# Minibinder substitutions against a YgiT-type zinc finger protein

The target is a YgiT-type zinc finger protein from a Chloroflexota bacterium.

Target sequence: MKCGIPGCAGEYEERHIVHTLWHEDHIVVMDHVPAELCSECGDVLLKPQTLQHIEYLLKTGHKPVGTAPLYEYTPPFQD

Starting design: MNILSDEDLVNSAVYQLAEAAEEGSSEDFRRFVERAIEIIERFARRDPERARRFALKVLREIRRFLDD

Structure prediction before any mutation:
Amino acid sequence: MKCGIPGCAGEYEERHIVHTLWHEDHIVVMDHVPAELCSECGDVLLKPQTLQHIEYLLKTGHKPVGTAPLYEYTPPFQD
Amino acid sequence: MNILSDEDLVNSAVYQLAEAAEEGSSEDFRRFVERAIEIIERFARRDPERARRFALKVLREIRRFLDD
């Protein structure tokens, strides 16, 4: 499948990505998500079955398999 | 209540358009264009910059389909 971004001559290939999303005021990180990724420009598409499975996992409320630190970017000191 | 993010819905809709264009299915392509228009209209008031970017992706797929 050829990339749909104007000016890009790349192709989408399936890669497993770390996908982040907002769900009910929480950041959710989902590892190993199959996505169609263009290696030339980085554009990402999702197959309908992947989207349905993401929805299923969010609805079932399974406990997280891990945690990740969340940092705030603080601006450099300027005074 | 919609669990899926707007960006995920867009990226899946664009995938379906591109797949229908590759298969040469005019009826499926038309149906997915209509679906994409509905999604764009839903964004337009809330996030017009994202609606513009999504619309450009959809137009790109339409052009590819028309060019064979």
């Amino acid at each position: 499948m050829k990339c749909g971004i104007p000016g890009c001559a790349g192709e989408y290939e399936e890669r497993h990505i770390v996908h982040t999303l907002w769900h009910e005021d929480h950041i959710v990180v989902m590892d190993h998500v199959p996505a169609e990724l263009c290696s030339e420009c980085g554009d990402v598409l999702l197959k309908p079955q992947t989207l349905q499975h993401i929805e299923y996992l969010l609805k079932t409320g399974h406990k997280p398999v891990g945690t990740a630190p969340l940092y705030e970017y603080t601006p450099p000191f300027q005074d | 209540m919609n669990i899926l993010s707007d960006e995920d819905l867009v990226n899946s809709a664009v995938y379906q358009l591109a797949e229908a264009a590759e298969e040469g299915s005019s009826e499926d392509f038309r149906r997915f264009v209509e679906r994409a228009i509905e999604i764009i209209e839903r964004f337009a008031r809330r996030d017009p910059e994202r609606a513009r970017r999504f619309a450009l992706k959809v137009l790109r797929e339409i052009r590819r389909f028309l060019d064979d």

Every structure and binding outcome here is a computed prediction, with no affinity measurement behind it.

## Helix 1 and the target's V44–L51 segment

The first design carries S12H/E22R, both in the binder's helix 1. S12 hydrogen bonds to the backbone of target L46 and contacts target L51, while E22 rests against target M1. The pair is predicted to diminish binding, so the starting sequence remains the working design. No reliable bound arrangement emerges. Histidine may fit poorly in serine's place, but its effect cannot be separated from the charge reversal at position 22.

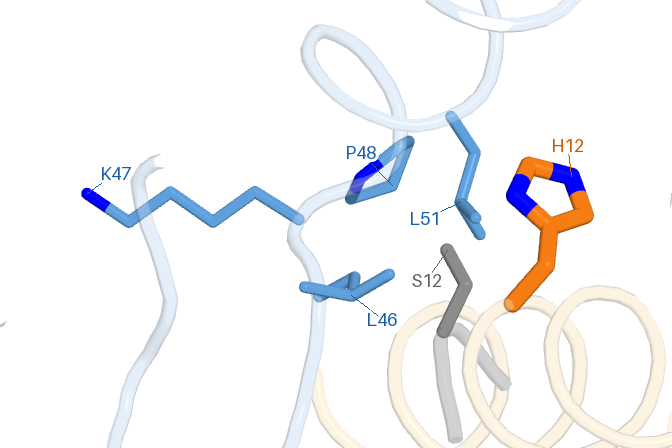
Close-up of S12H near target L46, K47, P48 and L51, with the old side chain in gray, the new one in orange and target residues in blue. Dashes in these pictures mark polar contacts in a single prediction; the text follows the consensus of the predictions, so the two can differ.

S12A alone removes the hydroxyl from the residue that bonds to target L46. This substitution is predicted to destabilize the complex, and the binder's placement becomes uncertain. Alanine is too small to cause crowding, which suggests that the hydrogen bond itself matters.

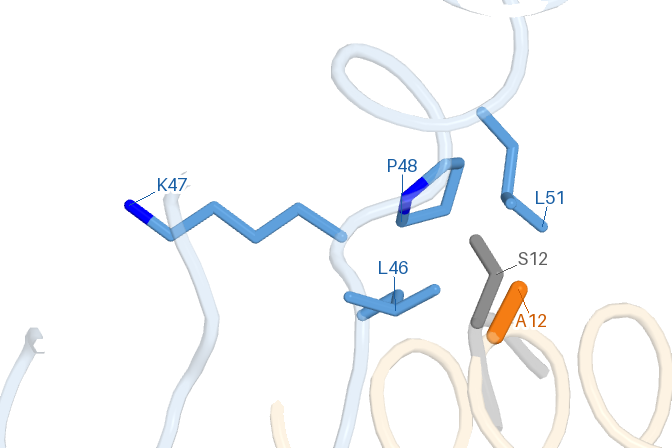
S12A beside target L46, K47, P48 and L51.

S12K puts a long, positively charged side chain at the same site, between target L46 and L51. Binding is predicted to diminish, again without a dependable model of the complex. Lysine can donate hydrogen bonds, but its amine probably lies too far from the helix to stand in for serine's hydroxyl.

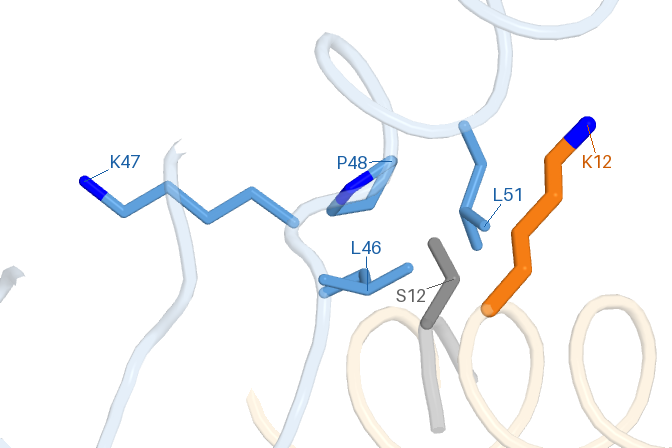
Position 12 with S12K, shown with target L46, K47, P48 and L51.

One helical turn earlier, binder D8 hydrogen bonds to target H19 and touches target L46. D8N keeps its size while removing its charge, and is predicted to destabilize the complex. The new contacts cannot be assigned with confidence. A plausible reason is that a carboxylate accepts a hydrogen bond from histidine better than a neutral amide does.

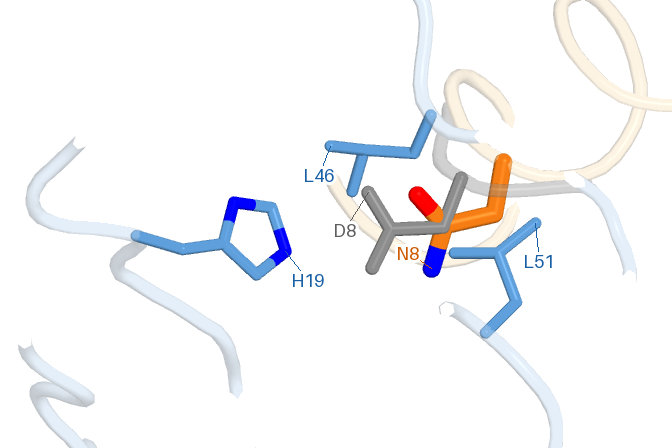
D8N near target H19, L46 and L51.

N11G removes a binder side chain that hydrogen bonds to the backbone of target V44 and lies against target L45. The design is predicted to diminish binding and has no well-defined docking position. Glycine cannot replace these side-chain interactions and may also loosen helix 1. The working design is still the starting sequence.

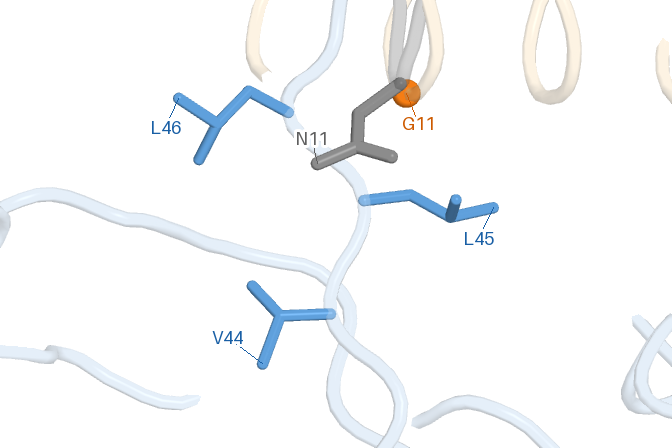
N11G alongside target V44, L45 and L46.

## The N-terminal loop and the helical contacts

The next design is L4F/E41R. L4, in the binder's N-terminal loop, sits against L51, I54 and E55 of a target helix, whereas E41 in helix 2 has no persistent contact with the target. Together they are predicted to boost binding, and both enter the working design.

F4 meets the same target residues as leucine did. Binder R60 gains contact with target I5, while binder I3 loses target L58 and K59, and binder E22 loses target M1. The ring may cover the largely nonpolar patch more fully, although R41, which still does not engage the target, could contribute indirectly.

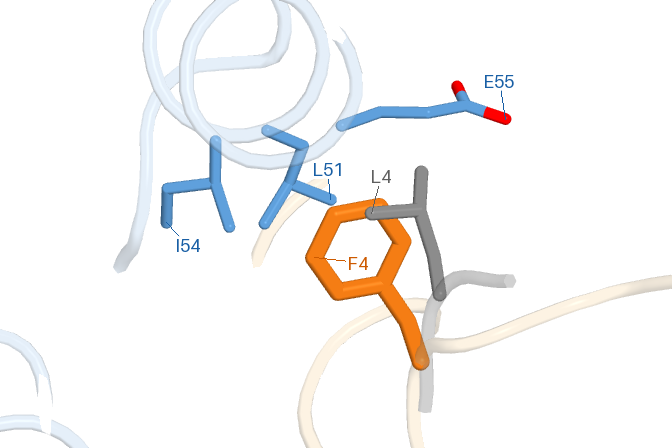
L4F against target L51, I54 and E55.

Y15R replaces a helix 1 tyrosine that spans target M1, E36, L45, K47 and P48. The complex is predicted to be destabilized, and the substitution is dropped. No trustworthy binding geometry results. Arginine could in principle pair with target E36, but it probably covers the nonpolar surfaces less well than the ring and brings positive charge near target K47.

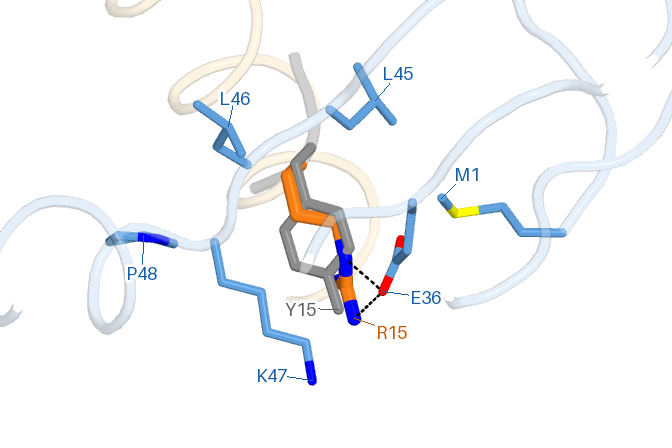
Y15R amid target M1, E36, L45, L46, K47 and P48.

S12L/K57M makes two polar binder positions hydrophobic. S12 bonds to the target's L46 backbone, and K57 in helix 3 forms a salt bridge with target D43 and touches target I5. This combination is predicted to diminish binding sharply, leaving the binder's position unresolved. Neither new side chain can reproduce the polar interaction it replaces, though the share of each in the loss is unknown.

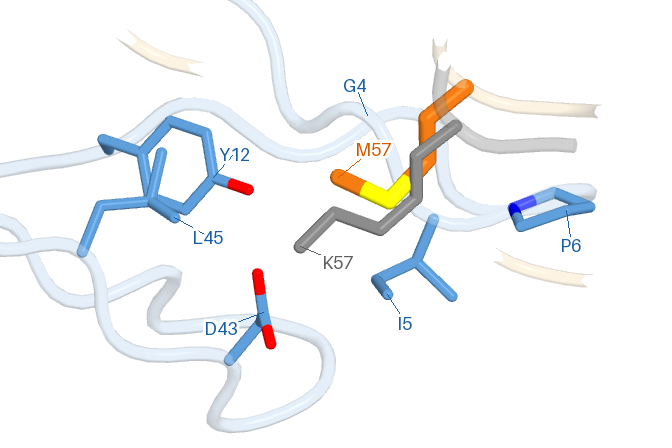
K57M near target G4, I5, P6, Y12, D43 and L45.

F4L/N11S restores leucine against target L51, I54 and E55, and shortens the binder residue that bonds to the backbone of target V44. The prediction is a destabilized complex, so F4 and N11 stay. The model is too uncertain to show new contacts. Serine may fall short of target V44, and leucine may cover less surface, but this design does not distinguish the two.

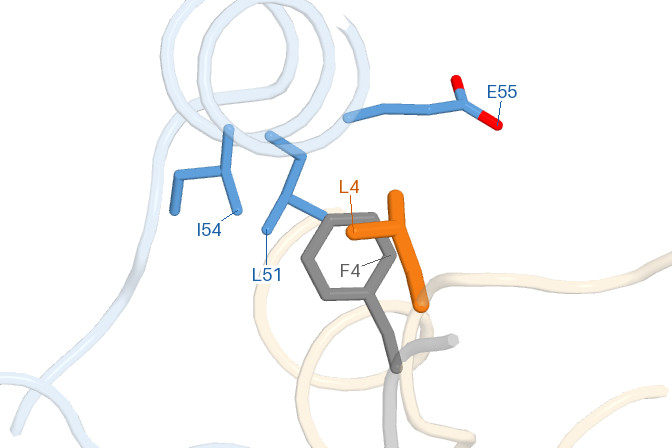
F4L beside target L51, I54 and E55.

## Helix 3 and the target's N-terminal loop

E61N neutralizes a helix 3 residue that only grazes target K2 and G4. It is predicted to stabilize the complex and joins the working design. N61 brushes target G4, and binder K57 gains contact with that glycine too. A small adjustment of helix 3 is possible, but these marginal contacts do not clearly explain the gain.

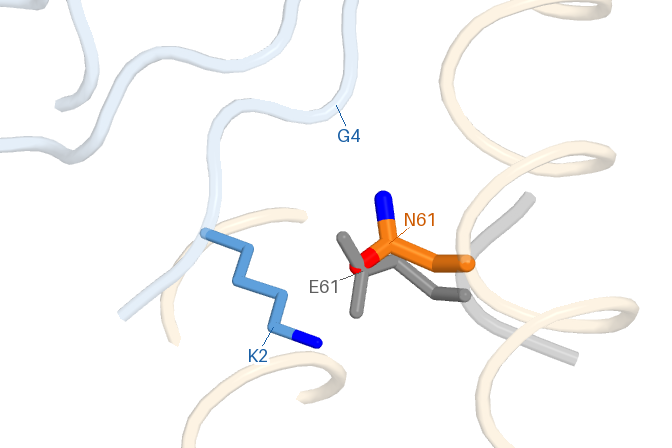
E61N near target K2 and G4.

Binder R60 lies along target G4, I5 and P6 and hydrogen bonds to the backbone of target I5 and C8. R60A cuts it back to a methyl group. Binding is predicted to stay about the same, and the working design keeps arginine. A60 only skims target G4 and P6, and binder K57 loses target G4. Arginine's contacts apparently bring little net benefit, perhaps because ordering and desolvating the long side chain offsets them.

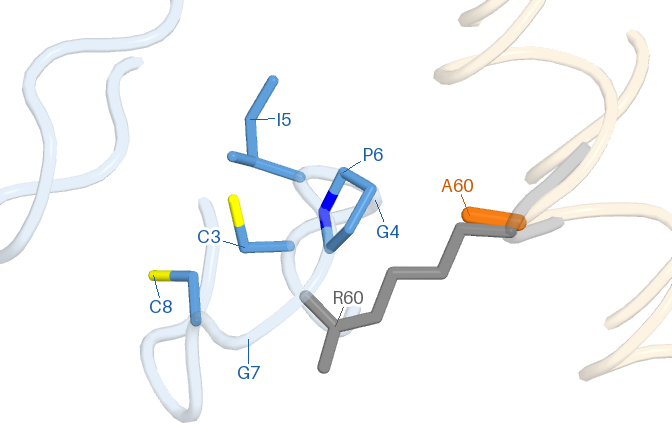
R60A facing the target loop from C3 to C8.

F4M/R64V alters both ends of the binder. F4 contacts target L51, I54 and E55, while R64 in helix 3 touches target K2 and bonds to the backbone of target K2 and C3. The pair is predicted to destabilize the complex severely. M4 keeps the same partners, but V64 makes no lasting target contact. Binder I3 regains target L58, and binder R60 loses its packing against target I5. Short, branched valine may lack the necessary reach, or flexible methionine may fit less well than the ring.

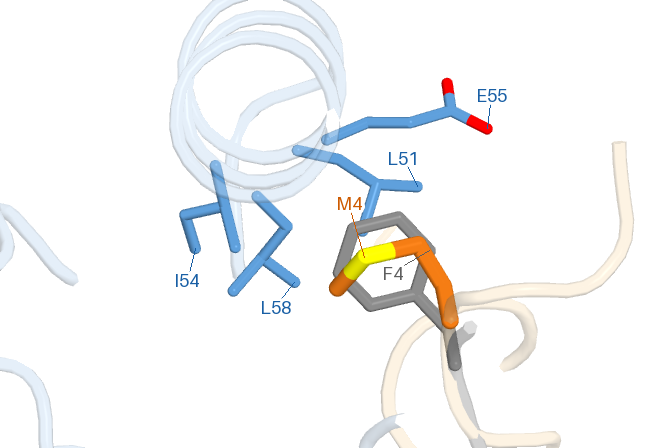
F4M with target L51, I54, E55 and L58.

K57R keeps the positive charge of the binder residue that pairs with target D43 and touches target G4. A large drop in binding is predicted. R57 retains the salt bridge but contacts target I5 instead of G4, and binder D8 loses target L46. Charge alone seems insufficient here. The bulkier guanidinium may shift the binder, although the contact changes are modest for so large an effect.

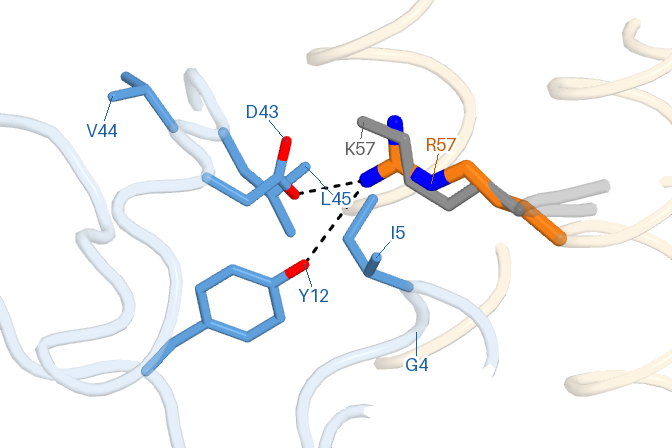
K57R among target G4, I5, Y12, D43, V44 and L45.

In I3S/R60I, the binder's loop gives up an isoleucine touching target E55, and helix 3 gives up the arginine bonded to the backbone of target I5 and C8. This design is predicted to diminish binding and is set aside. S3 only glances off target W22 and H23. I60 contacts target G4 and P6 without hydrogen bonding, and binder K57 loses target G4. Since alanine is tolerated at position 60, the cause is more likely isoleucine's branched shape there or the loss of binder I3 than the missing bonds.

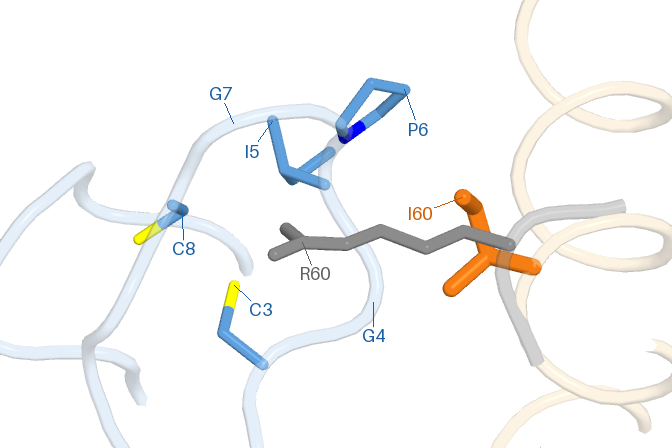
R60I next to target residues C3 through C8.

## Contacts around the target's H19, D43 and L46

L9F/S12A enlarges a helix 1 residue that lightly contacts target L51 and removes the hydroxyl bonded to target L46. The complex is predicted to be strongly destabilized. F9 finds no consistent partner, and A12 touches target P48 without the backbone bond. Binder D8 moves from target L46 to L51, and binder Y15 loses target P48. Helix 1 appears to slip without its serine, consistent with the result for S12A alone, though F9 may add to the loss.

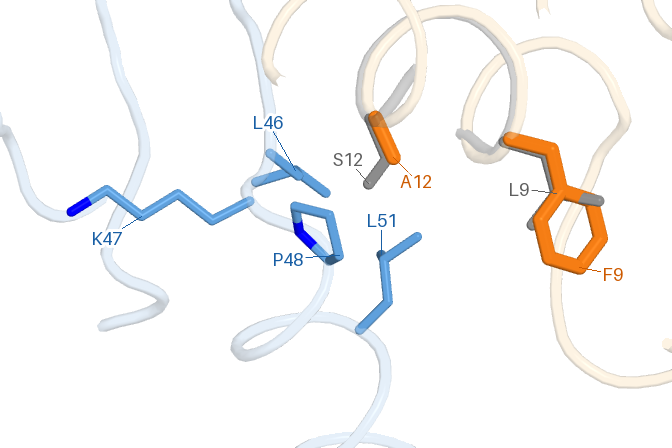
L9F/S12A near target L46, K47, P48 and L51.

D8Q lengthens and neutralizes the binder residue that bonds to target H19 and touches target L46. It is predicted to diminish binding greatly, and no convincing complex is obtained. Both amides tried here fare worse than aspartate, suggesting a preference for the negative charge. Glutamine's extra length may also misplace the hydrogen bond.

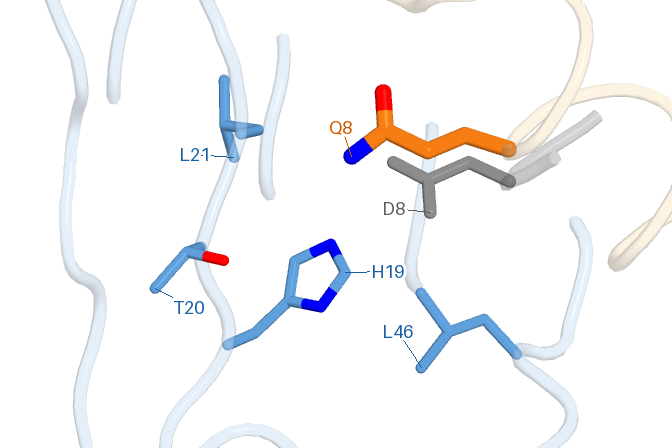
D8Q with target H19, T20, L21 and L46.

K57D reverses the charge of the binder lysine that bridges to target D43 and contacts target G4. Marked destabilization of the complex is predicted, and the working design keeps K57. D57 has no sustained target contact, and binder R60 loses its packing against target I5 and its bonds to the I5 and C8 backbone. Repulsion from target D43 probably pushes this part of helix 3 away from the loop.

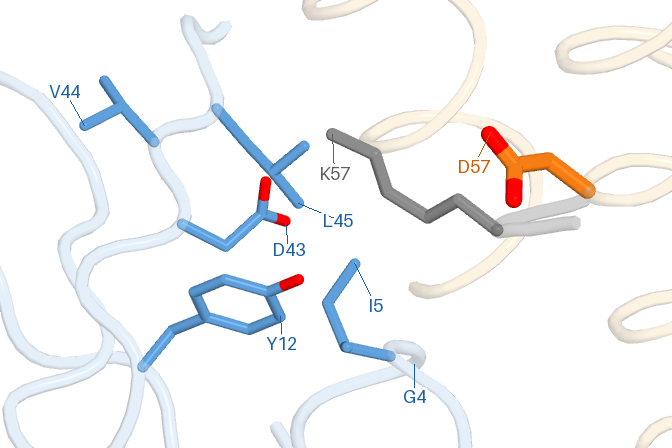
K57D near target G4, I5, Y12, D43, V44 and L45.

## Helix 3 and the target's K2–C8 backbone

L56G/R60K changes neighboring turns of helix 3. L56 makes only faint contact with target G4 and P6, while R60 lies over target G4, I5 and P6 and bonds to the backbone of I5 and C8. The combination is predicted to boost binding, and both substitutions pass into the working design.

K60 bonds to the backbone of target C3 as well as I5 and C8, and stays against target G4 and I5. G56 remains peripheral, and binder D8 loses target L46. Lysine's compact ammonium group may suit the loop's carbonyls better than a flat guanidinium does. Removing the leucine could also make room, so neither substitution can take sole credit.

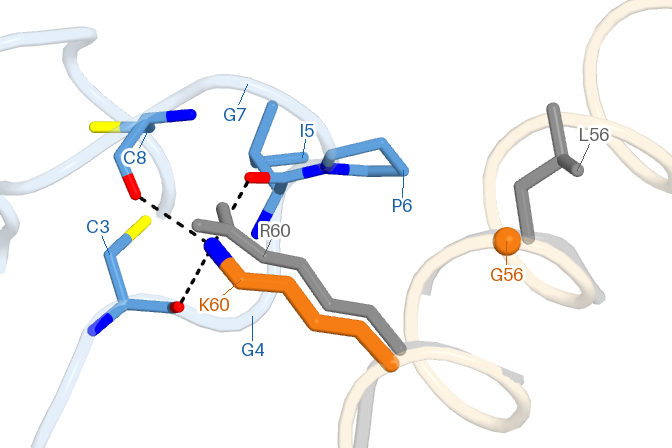
L56G/R60K along the target loop from C3 to C8.

R64M places an uncharged side chain of similar reach where the binder's arginine touches target K2 and bonds to the backbone of target K2 and C3. It is predicted to stabilize the complex and is carried forward. M64 keeps the contact with target K2 without those bonds. Binder E22 gains a hydrogen bond to the backbone of target M1, and binder K57 loses some packing against target D43 while keeping the salt bridge. Methionine may cover the aliphatic part of the target's lysine without charge repulsion, reaching a surface that valine does not.

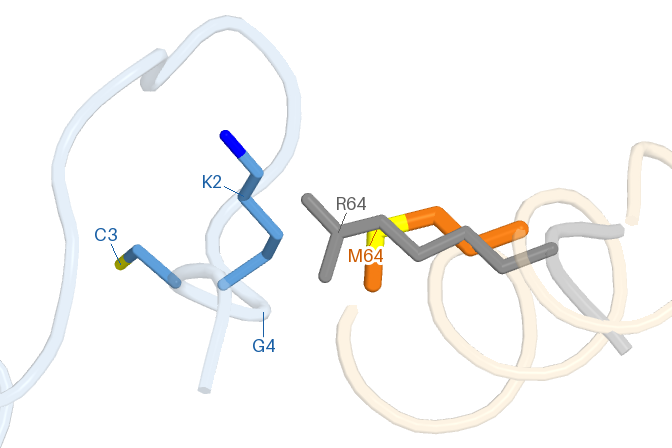
R64M beside target K2, C3 and G4.

## The interface as a whole

The best design overall carries L4F/E41R/L56G/R60K/E61N/R64M. It is predicted to bind far better than the starting design, with a confidently modelled interface.

Final design: MNIFSDEDLVNSAVYQLAEAAEEGSSEDFRRFVERAIEIIRRFARRDPERARRFAGKVLKNIRMFLDD

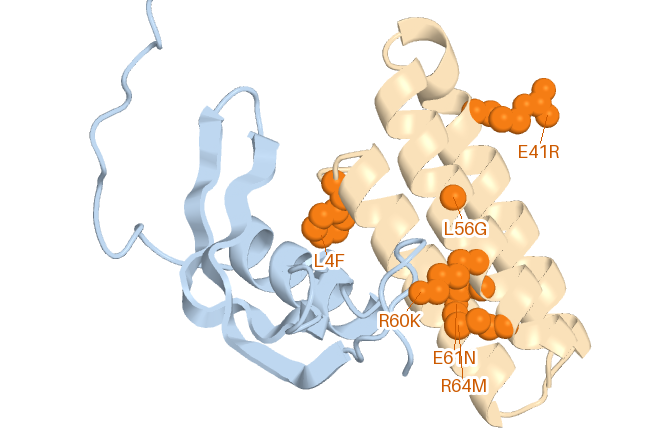
The whole final complex, with the target in pale blue, the binder in pale orange and side chains that differ from the start as orange spheres.

The predictions favor closely fitted polar residues on the binder's helix 1: aspartate at position 8 for target H19, asparagine at 11 for the target's V44 backbone, and serine at 12 for its L46 backbone. Beside them, tyrosine at 15 covers the surface around target M1, L45 and P48. In the binder's loop, phenylalanine at 4 is favored against target L51, I54 and E55, though it is never tested alone.

On helix 3, the predictions favor lysine at 57 opposite target D43, asparagine over glutamate at 61, and a long, uncharged methionine at 64 against target K2. Lysine at 60, introduced together with glycine at 56, suits the backbone of the target's C3–C8 loop.

They argue against removing or enlarging the hydroxyl-bearing side chain at binder position 12, neutralizing D8, shortening N11, or replacing Y15 with arginine. At binder position 57, both charge reversal and the seemingly conservative arginine are best avoided.